Sequence edits in a nanobody designed against phage T3 gene 5.5 protein

The target was the gene 5.5 protein of Enterobacteria phage T3.

Target sequence: MAITKKFKVSFDVTLKLDSETEELMREKILDLAHRAGAGEEITPMDRELLVQALTRGPDGAAAFAVRQGIRNAVKEMFEETSDKSLLKLSPATVREVF

Starting nanobody (VHH) binder, numbered sequentially along the chain: QLQLVESGGGLVQAGGSLRLSCTASGFSFEMGWFRQGPGKEREFVASIDLILGLTYYADSVKGRFTISRDNAKNTLYLQMNSLKSEDTAVYYCAAGFFIGTKDAEEYDYWGKGTRVTVSS

All structures and binding effects were computed rather than measured.

Variant 1. With p.Phe98Tyr and p.Ile99Met, the binder was predicted to bind more avidly than the starting design. Binder Tyr98 retained packing against target Met45, Asp46 and Leu49, exchanged Ala65 for Lys28, and added hydrogen bonds to Asp46 and the Met45 backbone. Binder Met99 stayed against target Gly69 and reached Val66, although its backbone hydrogen bond to Asn72 was lost. Either edit could have supplied the gain, and both were carried forward as the running best.

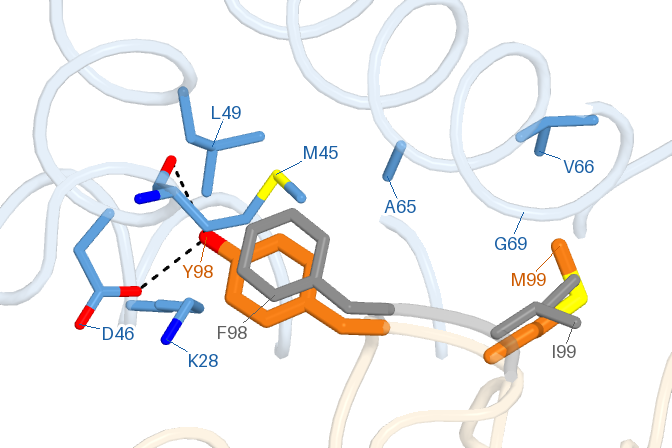
Binder edits p.Phe98Tyr and p.Ile99Met near target Met45, Asp46, Val66 and Gly69, with old side chains gray, new ones orange and target residues blue. Only one of the repeated predictions is pictured each time, with dashes for its possible hydrogen bonds; some don't hold up in repeat predictions, and the text doesn't count them.

Variant 2. Checked in silico, p.Glu30Gln with p.Tyr98Phe looked equivalent to the running best, which was retained. Binder position 30 had no stable target contact in either form. Binder Phe98 preserved the tyrosine's packing but lost its hydrogen bonds to target Met45 and Asp46. This suggested that the ring mattered more than the hydroxyl, although new contacts elsewhere may have compensated.

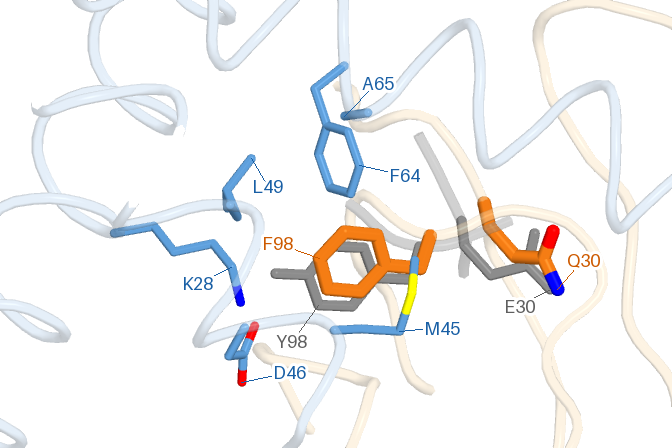
Binder edits p.Tyr98Phe and p.Glu30Gln, with target Lys28, Met45, Asp46 and Leu49.

Variant 3. Predicted binding after p.Phe97Met was weaker, and the edit was dropped. Binder Met97 lay against target Leu24, Met25 and Lys28, just as the phenylalanine had, but binder Phe29 lost target Val66 and binder Leu52 lost target Ile70. A rigid ring may have seated the binder on this helical surface better than a flexible chain.

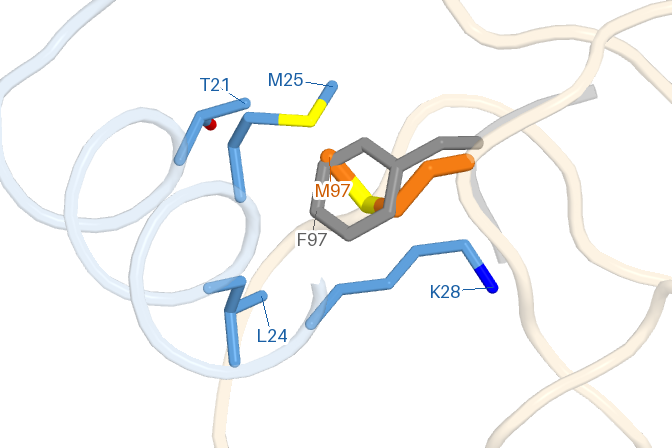
Binder edit p.Phe97Met, with target Thr21, Leu24, Met25 and Lys28.

Variant 4. Computed affinity with p.Phe97Asn and p.Tyr98Arg showed no clear departure from the running best, and neither edit was kept. Binder Asn97 left target Leu24 and Met25, retained Lys28, reached Leu49 and hydrogen-bonded to Asp46. Binder Arg98 kept only the packing on target Met45 and formed a salt bridge with Glu48. The binder also shifted on the target, so new polar contacts may have offset the lost aromatic packing in a different arrangement.

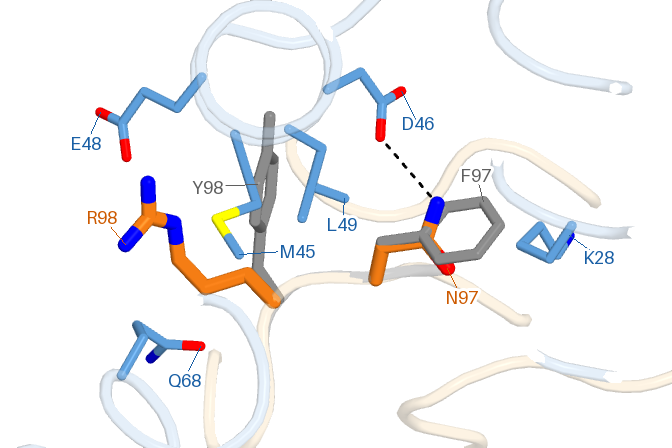
Binder edits p.Phe97Asn and p.Tyr98Arg near target Lys28, Asp46 and Glu48, with the old binder superimposed on the new pose.

Variant 5. Together, p.Ser28Val and p.Asp103Arg amounted to a predicted improvement, and both entered the running best. Binder Val28 grazed target Leu24, whereas the serine had no stable contact; binder position 103 had none before or after. Elsewhere, binder Phe29 gained target Leu15, binder Ile51 replaced binder Met99 against target Val66, and binder Tyr56 hydrogen-bonded to the target Ala73 backbone. The benefit appeared indirect and could not be assigned to either edit.

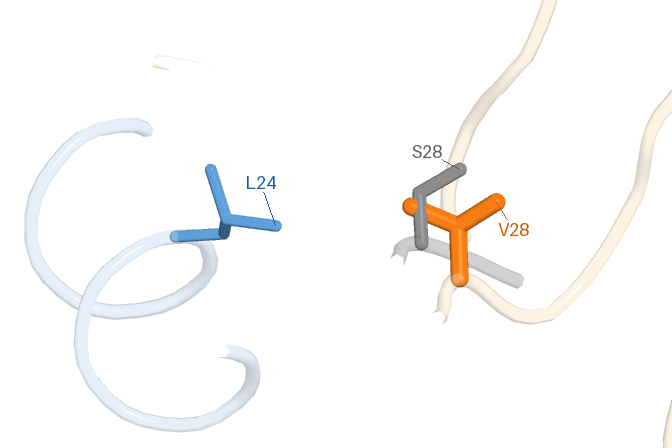
Binder edit p.Ser28Val, with target Leu24.

Variant 6. The binder carrying p.Phe29Leu and p.Phe97Ser was expected to bind far less avidly than the running best and was discarded. Binder Phe29 had covered target Leu15, Leu17, Ala65 and Val66, while binder Phe97 had covered target Thr21, Leu24 and Met25. The variant could not be placed reliably on the target, leaving its contacts unknown. Removing both rings plausibly took away too much hydrophobic surface.

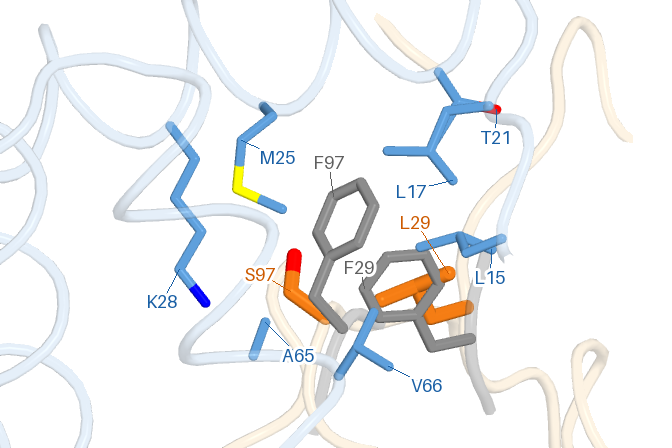
Binder edits p.Phe29Leu and p.Phe97Ser, with target Leu15, Leu17, Met25 and Val66.

Variant 7. In silico, p.Phe27His with p.Asp108Gln looked like a downgrade, and neither was adopted. Binder His27 kept the backbone hydrogen bond to target Thr21 but traded packing on Leu15 for a hydrogen bond to Asp18. Binder Gln108 still touched target Lys28, losing both that salt bridge and the like-charge proximity to target Asp46. The lost packing, the lost charge pair or both probably outweighed the gains.

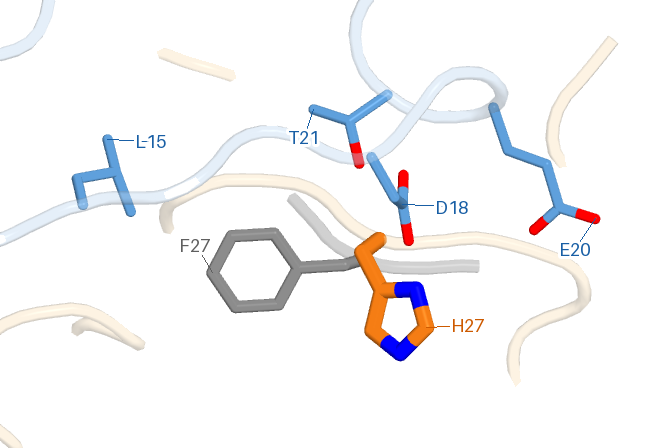
Binder edit p.Phe27His, with target Leu15, Asp18, Glu20 and Thr21.

Variant 8. Modelled binding after p.Thr55Asp and p.Tyr98Asn was weaker, so the running best stood. Binder Asn98 still hydrogen-bonded to target Asp46 but gave up all the ring's packing and the bond to the Met45 backbone. Binder position 55 remained in marginal contact with target Glu80, now with a like charge. Lost packing seemed the likelier cause, although the edits were not separated.

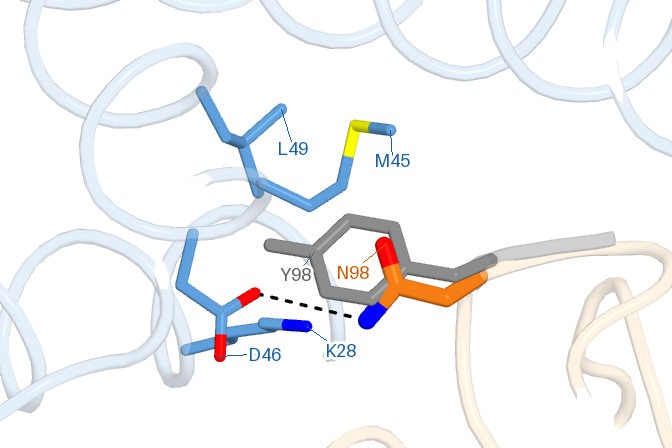
Binder edit p.Tyr98Asn, with target Lys28, Met45, Asp46 and Leu49.

Variant 9. With p.Phe27Ala and p.Thr55Tyr, predicted affinity declined from the running best, and both edits were dropped. Binder Ala27 preserved the backbone hydrogen bond to target Thr21 but no longer reached Leu15. Binder Tyr55 lost the threonine's faint contact with target Glu80. As in variant 7, the result was consistent with a contribution from the binder's Phe27 ring, without isolating it.

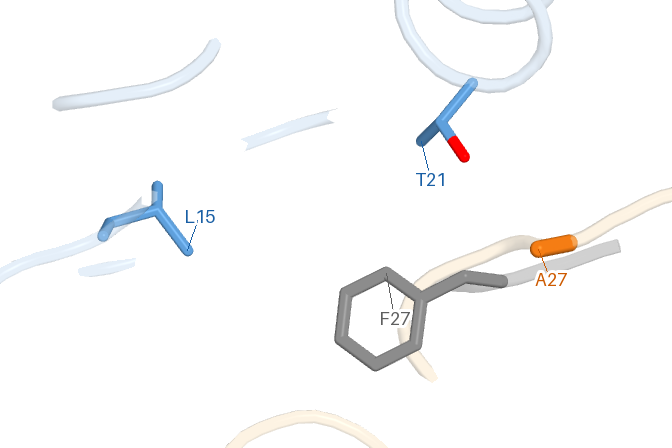
Binder edit p.Phe27Ala, with target Leu15 and Thr21.

Variant 10. The prediction for p.Thr55Ala with p.Gly100Lys was a slight setback, and neither was retained. Binder Ala55 made no lasting contact. Binder Lys100 lay along target Asn72, Ala73 and Glu76 but lacked the glycine's backbone hydrogen bond to Asn72. Binder Tyr56 meanwhile lost target Ala73 and Glu76, suggesting that the lysine competed for an already occupied surface.

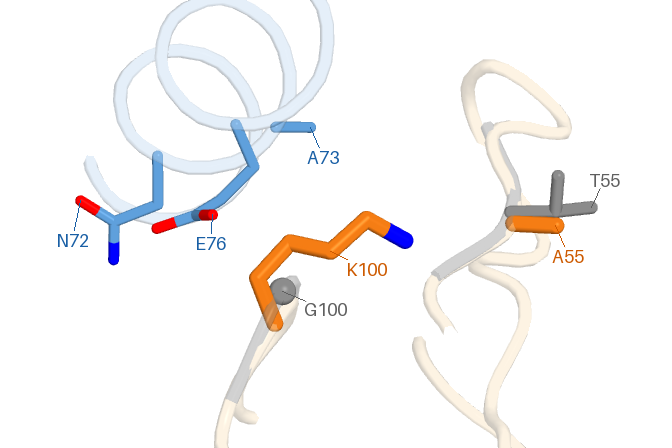
Binder edits p.Gly100Lys and p.Thr55Ala, with target Asn72, Ala73 and Glu76.

Variant 11. With p.Val28Ser and p.Met99Phe, the binder was predicted to bind far less avidly than the running best and was set aside. Binder Ser28 lost the light touch on target Leu24. Binder Met99 had by then been resting against target Gly69, Ile70 and Ala73, with a backbone hydrogen bond to Asn72; the phenylalanine kept only Gly69. The ring may have fitted this helix poorly, though the serine could also have contributed.

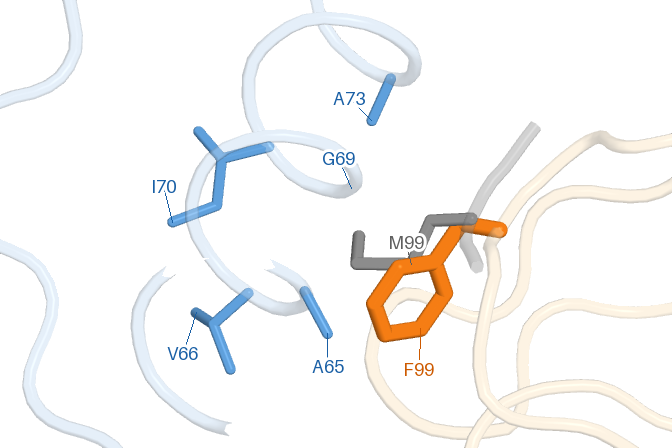
Binder edit p.Met99Phe, with target Val66, Gly69, Ile70 and Ala73.

Variant 12. Evaluated computationally, p.Val28Phe with p.Tyr98Ile appeared to be a downgrade and was not carried forward. Binder Phe28 made fuller contact with target Leu24. Binder Ile98, however, retained only target Met45, losing Lys28, Asp46, Leu49 and the hydrogen bonds. A branched aliphatic side chain apparently could not span this partly charged patch as a ring had.

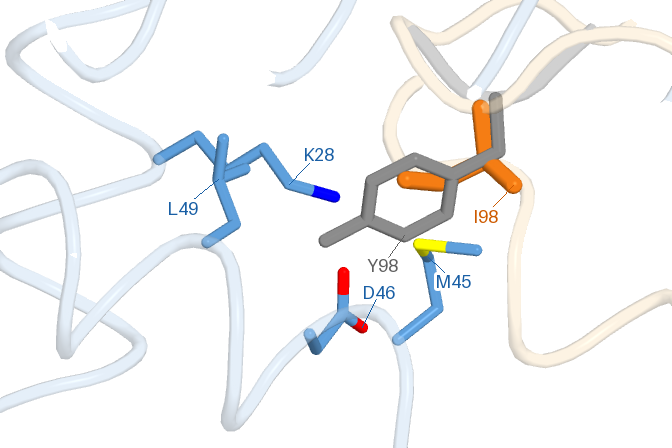
Binder edit p.Tyr98Ile, with target Lys28, Met45, Asp46 and Leu49.

Variant 13. Computed binding after p.Leu52Glu and p.Glu105His was far weaker, and both edits were rejected. Binder Leu52 had packed against target Ile70, whereas the glutamate only brushed Ile70 and Ala73. Binder His105 likewise loosened the contact with target Thr43. Placing a carboxylate beside nonpolar residues was probably costly, although its share of the loss was not isolated.

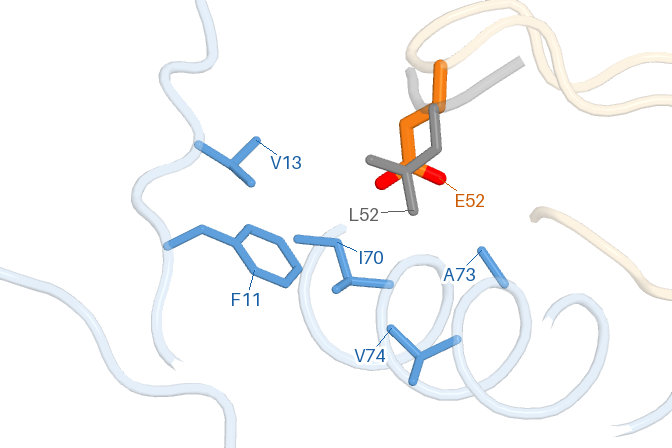
Binder edit p.Leu52Glu, with target Phe11, Val13, Ile70, Ala73 and Val74.

Variant 14. With p.Thr101Val, predicted affinity improved over the running best, and the edit was carried forward. Binder position 101 only grazed target Asn72 before and after, while binder Tyr98 lost its hydrogen bond to the target Met45 backbone. The edit replaced a hydroxyl with a methyl group at nearly constant size, and the contacts did not explain the gain.

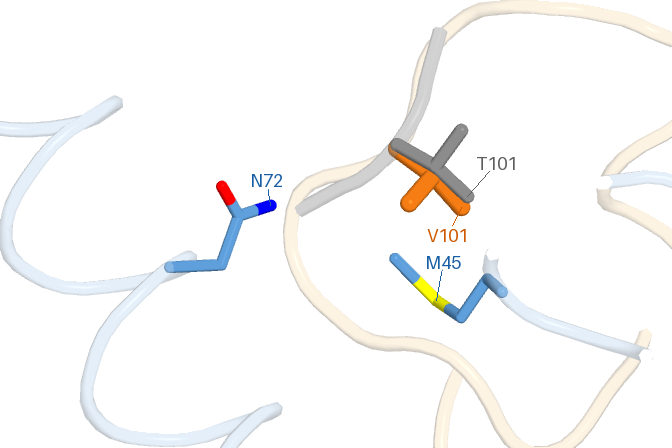
Binder edit p.Thr101Val, with target Met45 and Asn72.

Variant 15. On its own, p.Met99Phe was a large predicted setback and was discarded. This time binder Phe99 preserved the methionine's contacts with target Gly69, Ile70, Asn72 and Ala73. Despite some gains elsewhere, binder Phe27, Ile51 and Leu54 lost target Leu15, Val66 and Val74, respectively. Together with variant 11, this suggested that a rigid ring here disturbed packing across the interface.

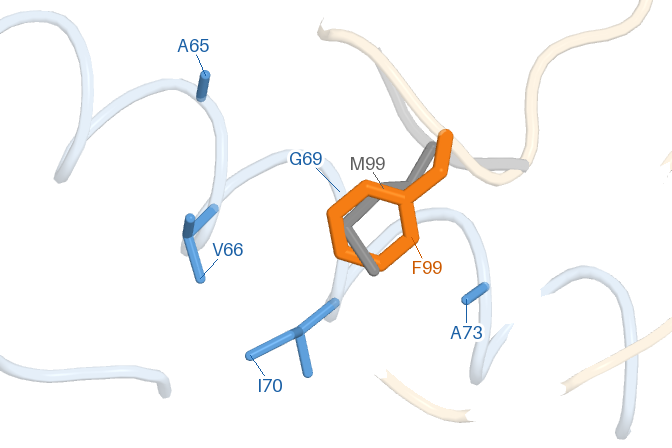
Binder edit p.Met99Phe, with target Ala65, Val66, Gly69, Ile70 and Ala73.

Variant 16. The binder with p.Gly100Gln and p.Lys102Arg was expected to bind less avidly than the running best, which was kept. Binder Gln100 packed against target Asn72 and Ala73 but lost the backbone hydrogen bond to Asn72. Binder Arg102 maintained the salt bridge with target Glu76 but not Glu80. As in variant 10, binder Tyr56 lost target Ala73, again suggesting crowding by a side chain at binder position 100.

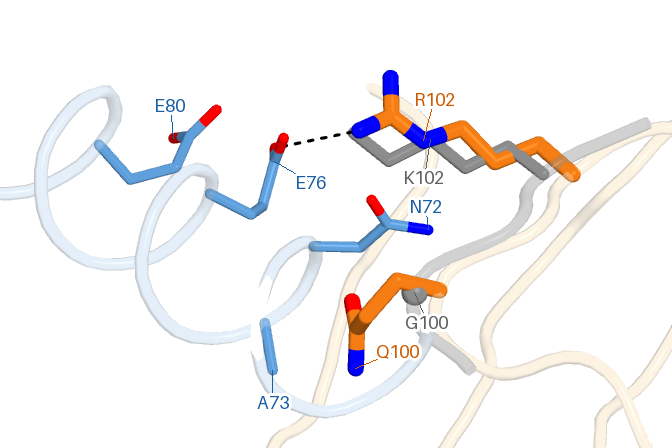
Binder edits p.Gly100Gln and p.Lys102Arg, with target Asn72, Ala73, Glu76 and Glu80.

The best design overall was variant 14, carrying p.Ser28Val, p.Phe98Tyr, p.Ile99Met, p.Thr101Val and p.Asp103Arg. It was predicted to bind far better than the starting design, with moderate confidence in the modelled interface.

Final binder sequence: QLQLVESGGGLVQAGGSLRLSCTASGFVFEMGWFRQGPGKEREFVASIDLILGLTYYADSVKGRFTISRDNAKNTLYLQMNSLKSEDTAVYYCAAGFYMGVKRAEEYDYWGKGTRVTVSS

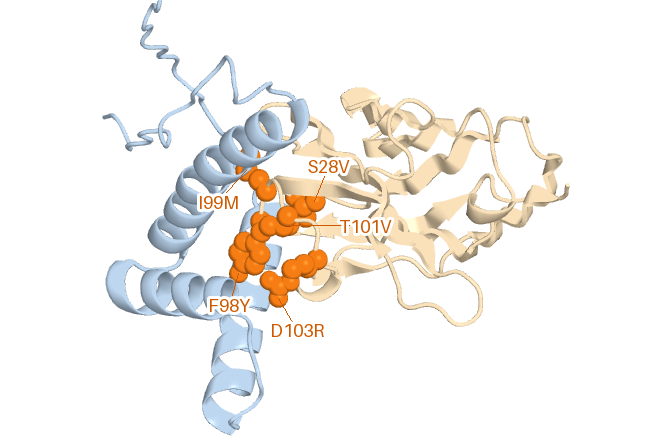
The whole final complex, with the target pale blue, the binder pale orange and side chains differing from the start shown as orange spheres.

Overall, the predictions favored broad hydrophobic packing supported by complementary charges. Phenylalanines at binder positions 27, 29 and 97 covered target Leu15, Leu17, Leu24, Met25 and Val66. Tyrosine or phenylalanine at binder position 98 suited target Lys28, Met45, Asp46 and Leu49. Along the target helix from Val66 to Glu80, the favored binder placed flexible Met99, small Gly100, aliphatic Ile51, Leu52 and Leu54, and aromatic Tyr56. Binder Lys102 paired with target Glu76 and Glu80, and binder Asp108 with target Lys28. Binder Val101, and Val28 together with Arg103, were also favored despite little direct contact.

On the binder, the predictions argued most clearly against phenylalanine at 99, and also against methionine at 97. Paired edits gave less certain evidence against glutamate at 52, long side chains at 100, loss of the charge at 108 and removal of the phenyl or phenol rings at 27, 29, 97 and 98. Polar replacements at both 97 and 98 were tolerated in a shifted pose but brought no predicted gain.